Fitting a nanobody to a lytic enzyme from Betaproteobacteria

This site on a betaproteobacterial lytic enzyme mixes exposed hydrophobic side chains with charged groups and loop backbone. A binder has to cover the greasy parts while finding partners for the polar groups it cuts off from water. Here the binder is a nanobody, and every structure and outcome is a computed prediction, untested by experiment.

Target sequence: MRLSHFLAQIGHESGLRATEENGNYSAPRMREIFGCRGGRQQYDRASDDCRLGPDGAPARLRPKLWLNSDQYAGNPERLLAYVYANRLGNGDEASGEGWRYRGRGLIQLTGKSNYAAFTEAHNARSPADPRDFVAQPELLMSELKYAIESAFYYWDARTVNALADQDDLEQVTRAVNGGLNGLEDRGARLASIKKALGI

Starting nanobody: DVQLVESGGGLVQAGGSLGLSCAASGTSISGYNVGWYRQAPGKQREMVATSVPDGYTIYADSAKGRFTISRDNAKNTVYLQMNSLKPEDTAVYYCNYDDKPFRGPIYDYWGQGTQVTVSS

Predicted structure:
């Protein structure tokens, strides 16, 4: 049961391949994804701006996506350095840590805090293979074993195995995705994998 | 429909202590990183501390040895105990989910926060 849910979720997320966060967006797309307080649902496509906040002005979380758009659109390094600045344990935009600790691996482990926590967990489990993924985050792309291990780390840290033991596809999906995006595909994958495993 | 609400801020003299609370609703904190951040006037928001569900904790250099992050899963609440406060700790303090699932949204909702003012 645990393996079937893991493979269904990771198959949907990455196609069972190590992947790296792209960050190459057009100006309207980057504003939609990252621009607004309260997320994408607060973006209005017709105006290419955020819905009004309580003060009567567009509720822009990241105003430089409008004010300095040319610096970020089509420029993944600068975009991710800005939009993940001061989040996920990253430093400010000037640190570049939003780019440095972009999503990598089978589930795109993202953010300096998660890379640090994965480093701690890995070194505790594998004392004969000490690593520093904060110093060398690219290992989650260049070494398939670490790309896979980071996905198991994420899975274990979120206690997803207990949900998988209950065969609770919705709660497993929420734990992995943060919502129910792609639930039908994840369900189809799960059914196929269960059949292949004889369960 | 996930919400995190900060409380416990106030005015305190330098060298004093203050405890902040981050009450979550809509989902359990037990499976998520939760971070405390702060923003002083004219400065960018910065990480102060992060709690990982497996018990790992991460502190900014400015907070190490003075601040302690903790969880109470039964109350769905994350705490920040701040000791030996300095005037430079004056800021609005926020909590937030410190995670980004693959192809899912980063959690970009920021509440009002809680004001901490440390007088000299």
């Amino acid at each position: 049961m645990r393996l079937s849910h893991f493979l269904a979720q990771i198959g949907h997320e990455s196609g069972l391949r190590a992947t790296e966060e792209n960050g190459n967006y057009s100006a309207p797309r980057m504003r939609e994804i990252f621009g607004c307080r309260g997320g994408r649902q607060q973006y209005d496509r017709a105006s290419d701006d955020c819905r009004l906040g309580p003060d009567g002005a567009p509720a822009r979380l990241r105003p430089k996506l409008w004010l300095n758009s040319d610096q970020y659109a089509g420029n993944p390094e600068r975009l991710l350095a800005y939009v993940y600045a001061n989040r996920l344990g990253n430093g400010d935009e000037a640190s570049g840590e939003g780019w440095r600790y972009r999503g990598r691996g089978l589930i795109q482990l993202t953010g300096k805090s998660n890379y640090a926590a994965f480093t701690e967990a890995h070194n505790a489990r594998s004392p004969a293979d000490p690593r520093d993924f904060v110093a060398q985050p690219e290992l989650l792309m260049s070494e398939l074993k670490y790309a896979i291990e980071s996905a198991f780390y994420y899975w274990d840290a979120r206690t997803v195995n207990a949900l998988a033991d209950q065969d609770d596809l919705e709660q497993v999906t929420r734990a992995v995705n943060g919502g129910l995006n792609g639930l039908e595909d994840r369900g189809a994958r799960l059914a196929s994998i269960k059949k292949a495993l004889g369960i | 429909d996930v919400q995190l609400v900060e409380s416990g801020g106030g005015l305190v003299q330098a060298g004093g202590s203050l405890g902040l609370s981050c009450a979550a609703s809509g989902t359990s904190i037990s499976g998520y990183n939760v971070g405390w951040y702060r923003q002083a006037p004219g400065k960018q928001r910065e990480m102060v501390a992060t709690s990982v569900p497996d018990g790992y904790t991460i502190y900014a250099d400015s907070a190490k040895g003075r601040f302690t992050i903790s969880r109470d899963n039964a109350k769905n609440t994350v705490y920040l105990q701040m000791n030996s406060l300095k005037p430079e700790d004056t800021a609005v303090y926020y909590c937030n989910y410190d995670d980004k699932p693959f192809r899912g949204p980063i959690y970009d909702y920021w509440g009002q926060g809680t004001q901490v003012t440390v007088s000299s």

Numbering runs sequentially along each chain, without an antibody scheme. All changes are in the nanobody. Each design is built from and compared with the reference, the best design so far, which is initially the starting sequence.

Q: Binder Tyr56 rests on target Ala116, Ala117 and Glu120; Phe102 on target Glu13, Ile107 and Gln108; and Asp108 forms salt bridges with target Arg62 and Arg87. What does Y56T/F102Y/D108W do?

A: The modelled interaction gets much weaker. The nanobody docks differently, with Thr56 at target Arg174, Tyr102 at target His12 and Trp108 near target Tyr154. Losing the salt bridges may contribute, but three patches change together.

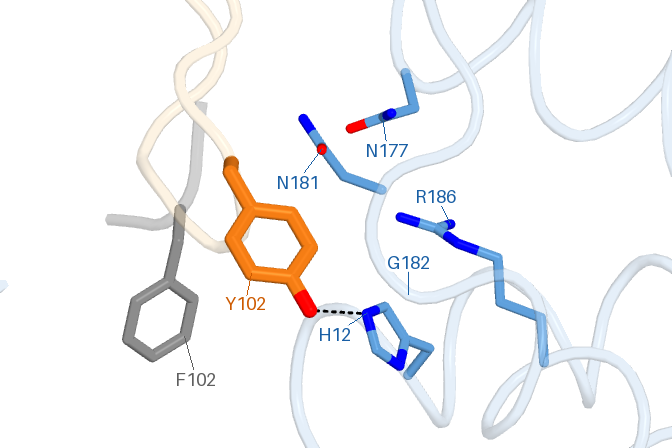
F102Y near target His12 and Asn181, with the old binder laid onto the new pose; old side chains are gray, new ones orange and target residues blue. Each close-up shows one of several predicted models, with close polar atoms joined by dashes; some don't hold up in repeat predictions, and the text doesn't count them.

Q: Binder Asn33 hydrogen-bonds to target Asn114, and Tyr56 lies against the target's Ala117 helix. How does N33F/Y56F fare?

A: It is predicted to weaken binding greatly. In a different pose, Phe33 meets target Ala175, Asn177 and Gly178, while Phe56 meets target Gln171 and Arg174. A ring at 33 may not fit the original arrangement.

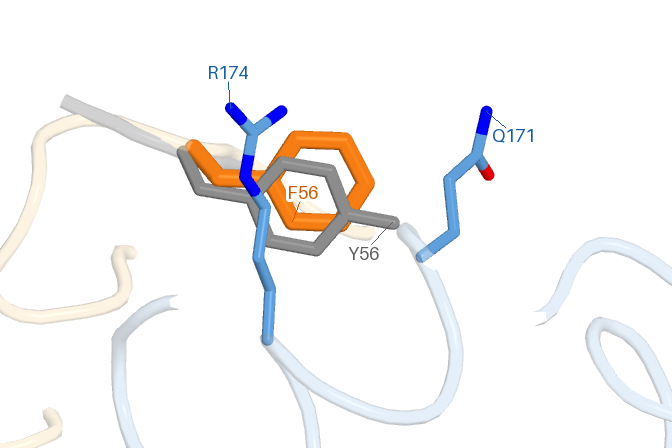
Y56F by target Gln171 and Arg174, with the old binder laid onto the new pose.

Q: N33H/V52A/D98S alters the partner of target Asn114, a valine touching target Ala117, and an aspartate bonded to the backbone of target Leu88. What follows?

A: The changes are expected to hurt badly, and no reliable pose emerges. Shortening two contacting side chains could loosen the fit, though the cause is unresolved.

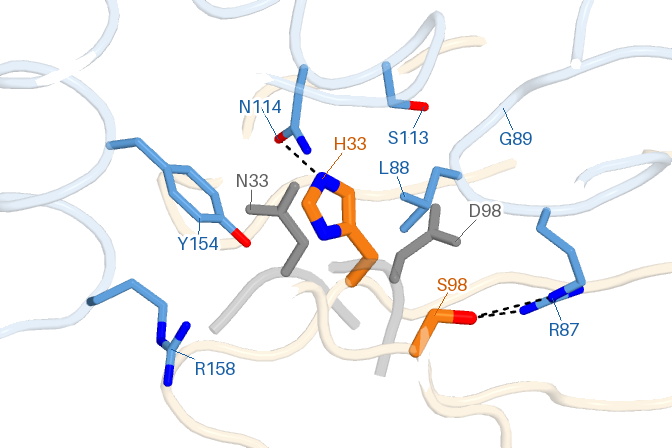
N33H and D98S with target Leu88 and Asn114.

Q: Binder Tyr32 only grazes target Arg174, whereas Phe102 sits against target Glu13, Ile107 and Gln108. What about Y32D/F102S?

A: Predicted binding falls sharply. Asp32 finds no lasting partner, Ser102 hydrogen-bonds to target Glu13, and the pose slips, breaking binder Asp99's salt bridge to target Arg158. A small polar group probably cannot replace the ring's hydrophobic bulk.

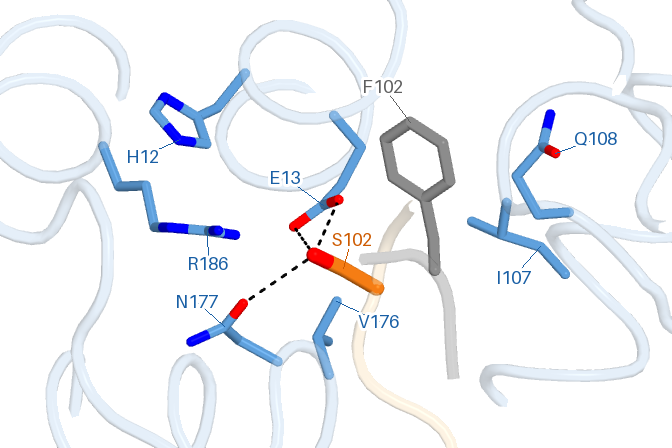
F102S with target Glu13, Ile107 and Gln108.

Q: Binder Asp99 engages target Asn114 and Arg158, and Lys100 leans on target Tyr84 and Thr110. What is the effect of D99E/K100Y?

A: The modelled interaction is far weaker, with no dependable placement. Glutamate preserves the charge, so the bulky tyrosine is a plausible but unproven cause.

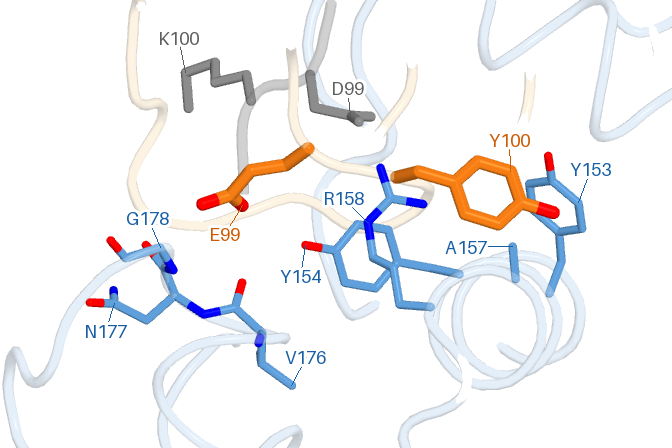
D99E/K100Y laid onto the earlier pose, near target Tyr154 and Arg158.

Q: Binder Tyr56 covers target Ala116, Ala117 and Glu120, and Ile58 touches target Ser113. How does Y56F/I58R compare?

A: It is predicted to strengthen binding and becomes the reference. Phe56 keeps the same partners. Arg58 hydrogen-bonds to target Ser113 and the backbone of target Gly89, and binder Thr50 also bonds to that serine. These bonds likely outweigh arginine's closeness to the like-charged target Lys112, although neither change is tested alone.

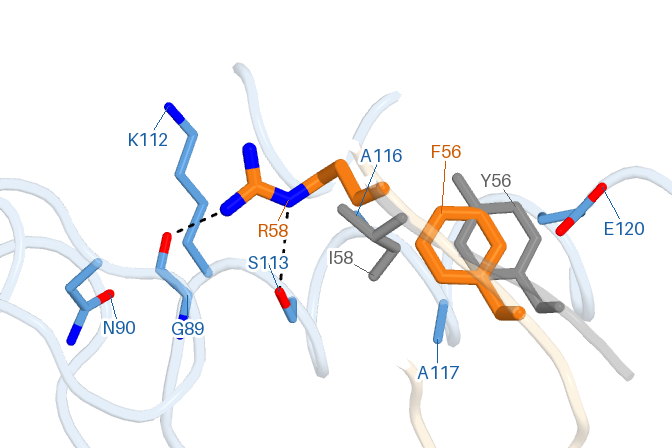
Y56F/I58R with target Gly89, Lys112, Ser113 and Ala117.

Q: In the new reference, binder Val52 contacts target Ser113 and Ala117, and Asp54 hydrogen-bonds to target Tyr153. What does V52T/D54V bring?

A: A large loss in predicted binding. Thr52 has no stable contact, Val54 lies on target Ala157, and the shifted pose costs binder Tyr37 and Arg58 their bonds to target Gly89. Swapping polar and nonpolar character seems to mismatch this patch.

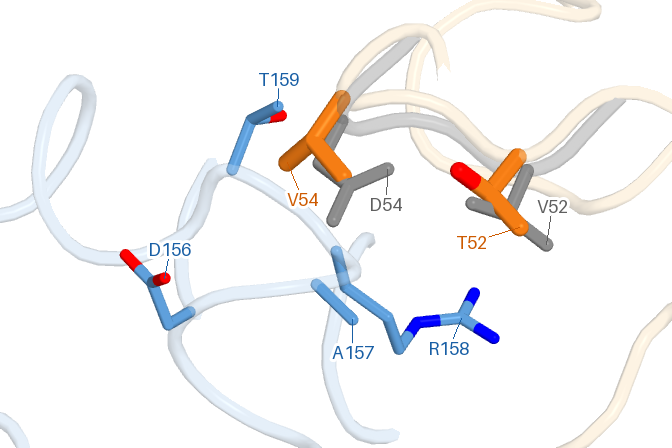
V52T/D54V near target Ala157 and Arg158, with the old binder laid onto the new pose.

Q: Binder Pro53 lies against target Arg158, and Asp108 pairs with target Arg62 and Arg87. Does P53G/D108E help or hurt?

A: It is expected to hurt. Glu108 retains both salt bridges, but Gly53 only brushes target Ala157, and binder Asp54 loses target Tyr153 as the pose moves. Proline may be holding the CDR2 loop in shape.

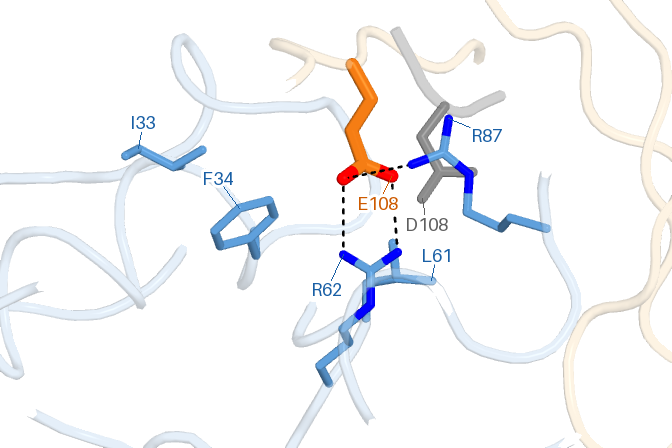
D108E with target Arg62 and Arg87.

Q: P53T/F56G/Y107R replaces the proline on target Arg158, the ring on the target's Ala117 helix, and a tyrosine just reaching target Gly178. What happens?

A: The modelled interaction gets far weaker, and the pose is uncertain. Removing both proline's rigidity and the side chain at 56 could leave CDR2 too flexible, though Arg107 may also matter.

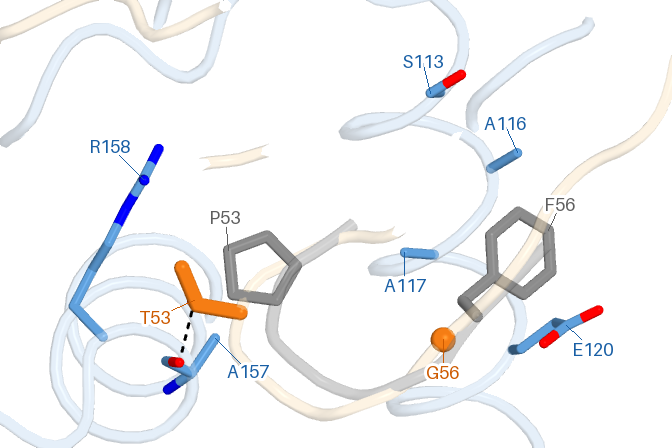
P53T and F56G with target Ala117, Glu120 and Arg158.

Q: Binder Lys100 now touches target Tyr84, Leu88 and Thr110, while Pro53 and Asp108 meet the target's arginines. How does P53Y/K100L/D108W do?

A: Binding is predicted to be much weaker. Tyr53 contacts target Tyr154, Ala157 and Arg158, but Leu100 hardly reaches the target. Trp108 lies on target Phe34 and Arg87 without salt bridges, suggesting that hydrophobic contact is a poor substitute for charge pairing here.

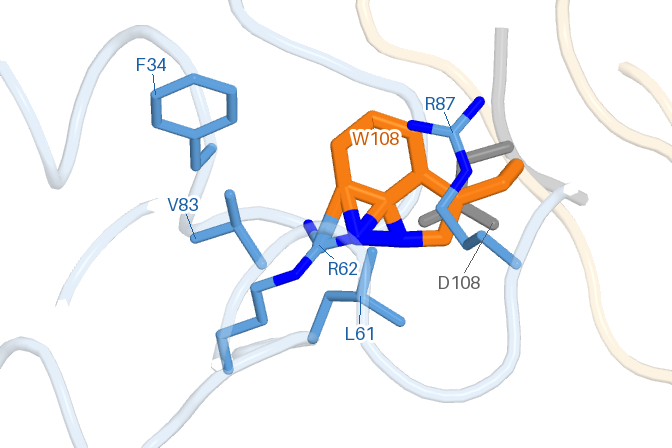
D108W with target Phe34, Arg62 and Arg87.

Q: Binder Phe56 rests on the target's Ala117 helix, while Pro101 and Pro105 skim target Tyr154 and Asn177, respectively. What comes of F56L/P101V/P105T?

A: The set is expected to hurt severely, and it yields no trustworthy pose. The prolines' slight contacts do not explain this; their restraint of the CDR3 backbone might.

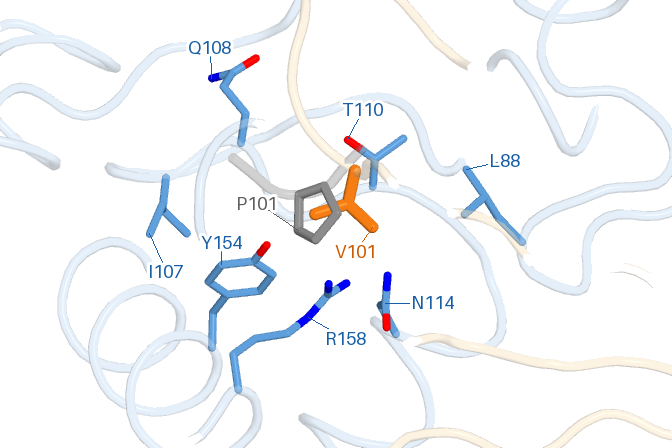
P101V with target Thr110, Asn114 and Tyr154.

Q: The backbone of binder Gly31 bonds to target Arg158, Arg58 to target Gly89 and Ser113, and Asp98 to the backbone of target Leu88. What does G31I/R58K/D98G do?

A: It weakens predicted binding greatly. Ile31 and Gly98 keep only glancing contacts, and Lys58 has no consistent partner. Lysine retains the charge but apparently lacks the reach and bonding geometry of arginine's guanidinium group.

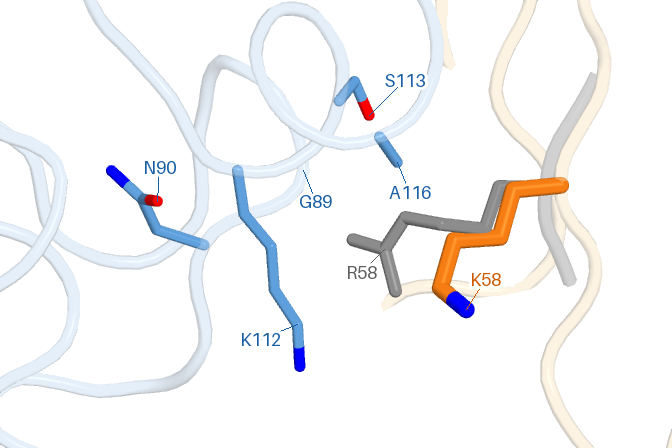
R58K with target Gly89, Lys112 and Ser113.

Q: Binder Asn33 bonds to target Asn114, Asp99 pairs with target Arg158, and Arg103 touches target Glu13. What is the outcome of N33I/D99E/R103G?

A: The modelled interaction gets stronger, and all three changes enter the reference. Ile33 packs against target Leu88 and Asn114. Glu99 keeps the salt bridge and adds a hydrogen bond to target Tyr154, while Gly103's backbone bonds to target Asn177. Any of these could help. Glu99's presence here also points to Tyr100 as the likelier problem in D99E/K100Y.

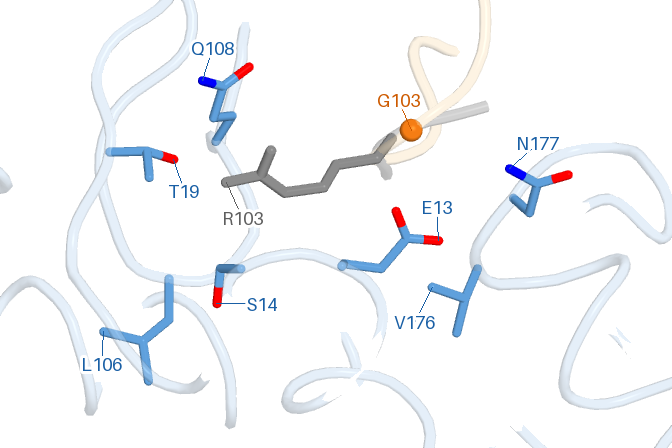
R103G with target Glu13, Val176 and Asn177.

Q: Binder Lys100 contacts target Thr110, and Ile106 nestles among target Phe34, Tyr84, Arg87 and Leu88. How does K100E/I106V compare?

A: Predicted binding is about the same, so the reference stays. Glu100 hydrogen-bonds to target Asn114 and, through its backbone, to target Tyr154. Val106 keeps target Leu88 but leaves the aromatic rings. Gains and losses may cancel, and a positive charge at 100 seems dispensable.

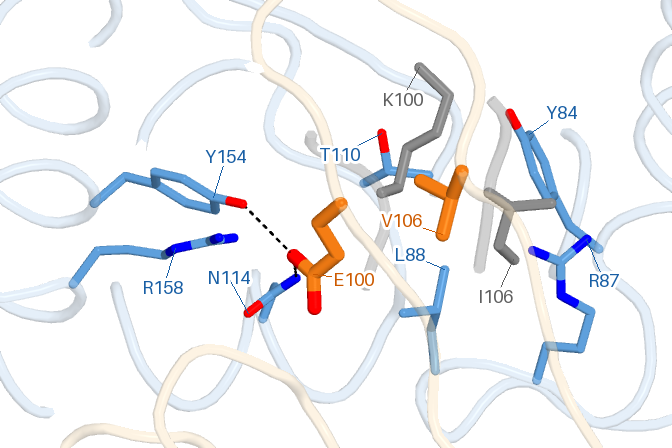
K100E/I106V with target Leu88, Thr110 and Asn114.

Q: Binder Gly31 now scarcely meets target Arg158, Phe56 covers the target's Ala117 helix, and Ile106 adjoins target Leu88. What about G31D/F56V/I106L?

A: The modelled interaction holds level, and the changes are not kept. Asp31 gains hydrogen bonds to target Thr159, Val56 keeps target Ala117 and Glu120, and Leu106 loses only target Phe34. A ring at 56 appears unnecessary, at least in this combination.

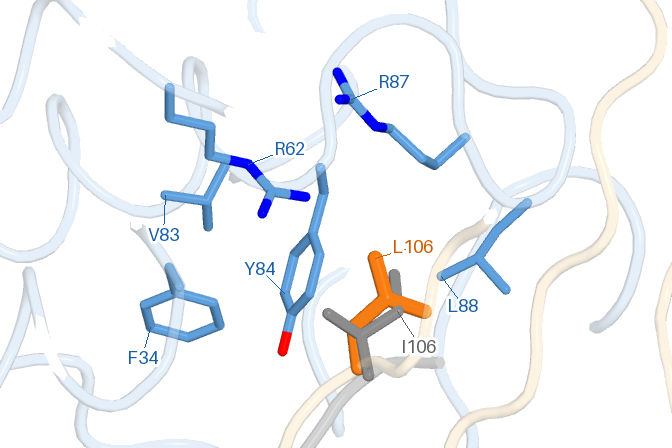
I106L with target Phe34, Tyr84, Arg87 and Leu88.

Q: Binder Phe102 sits among target Glu13, Ser14, Ile107 and Gln108 and shares a backbone hydrogen bond with target Val176. Tyr107 bonds to target Gly178's backbone. What does F102L/Y107E do?

A: It is expected neither to help nor to hurt, and the reference stands. Leu102 preserves most of the packing and the backbone bond, while Glu107 only brushes target Gly178. Hydrophobic bulk at 102 probably matters more than aromaticity.

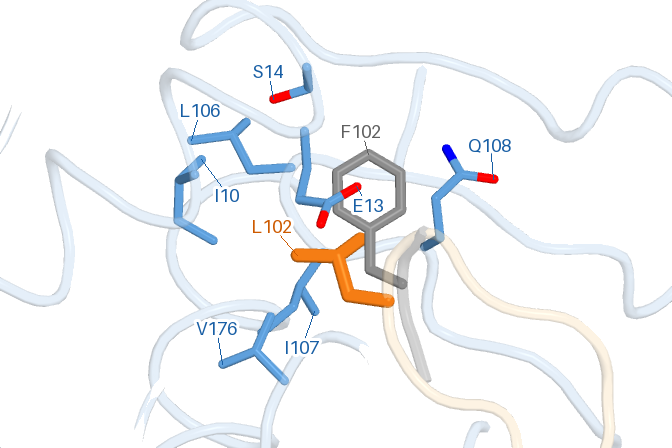
F102L with target Glu13, Ile107, Gln108 and Val176.

Q: E99T/I106L/Y107K replaces the partner of target Tyr154 and Arg158, the isoleucine beside target Leu88, and the tyrosine bonded to target Gly178. What results?

A: Predicted binding barely moves, and nothing is carried forward. Thr99 makes no lasting contact, Leu106 covers target Tyr84, Arg87 and Leu88, and Lys107 retains a bond to target Gly178. The salt bridge from 99 thus looks less important than its geometry suggests.

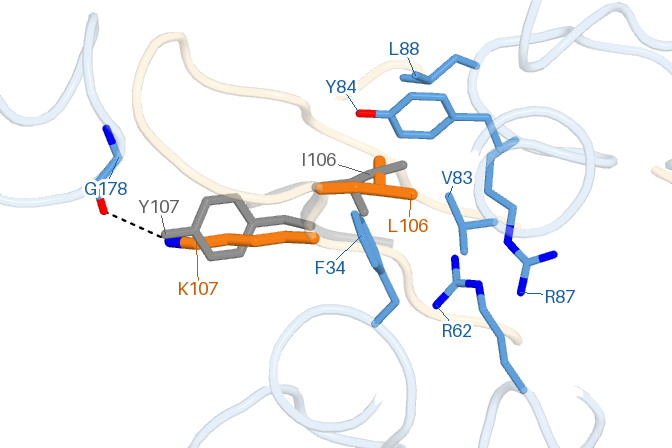
I106L/Y107K with target Tyr84, Leu88 and Gly178.

Q: Binder Thr50 bonds to target Ser113, Tyr107 to target Gly178, and Asp108 to target Arg62 and Arg87. How does T50K/Y107R/D108Q fare?

A: The modelled interaction gets much weaker, with no convincing pose. Adding two positive charges and removing a negative one probably suits this arginine-rich site poorly. Since lysine is tolerated at 107, charge at that position alone is an unlikely explanation.

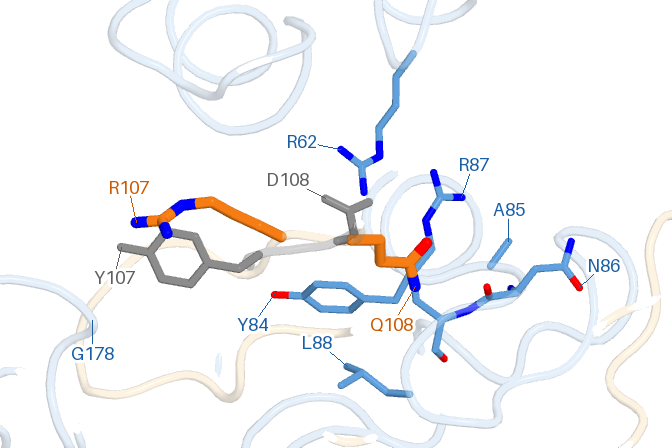
Y107R/D108Q laid onto the earlier pose, near target Arg62, Arg87 and Gly178.

The best design carries N33I/Y56F/I58R/D99E/R103G. It is predicted to bind far more strongly than the start, with a confidently modelled interface.

Final nanobody: DVQLVESGGGLVQAGGSLGLSCAASGTSISGYIVGWYRQAPGKQREMVATSVPDGFTRYADSAKGRFTISRDNAKNTVYLQMNSLKPEDTAVYYCNYDEKPFGGPIYDYWGQGTQVTVSS

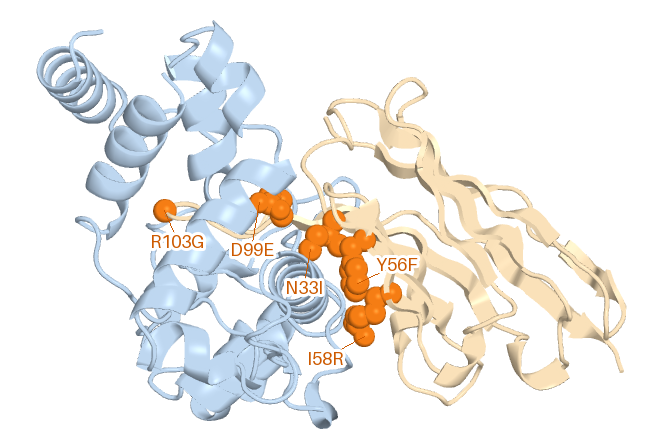
The final complex, with the target pale blue, the binder pale orange and side chains that differ from the start as orange spheres.

Because the changes come in groups, the preferences of single positions remain inferences. Around the target's Arg62 and its Arg87 to Gly89 loop, the predictions favor aspartates at binder 98 and 108, with aliphatic side chains at 33 and 106 against target Leu88. Binder Arg58 suits the gap between target Gly89 and Ser113, where Thr50 adds a hydrogen bond. Along the target's Ala117 helix, they favor Val52 and a hydrophobic residue at 56, with Pro53 and Asp54 retained beside target Arg158 and Tyr153. Near target Ile107, they favor phenylalanine or leucine at 102, followed by glycine.

Positions 99 and 107 allow some variety, and 100 accepts either charge. The predictions argue against losing the acid at 108, putting serine or tyrosine at 102, placing rings at 33, using tyrosine or leucine at 100, and replacing the loop prolines.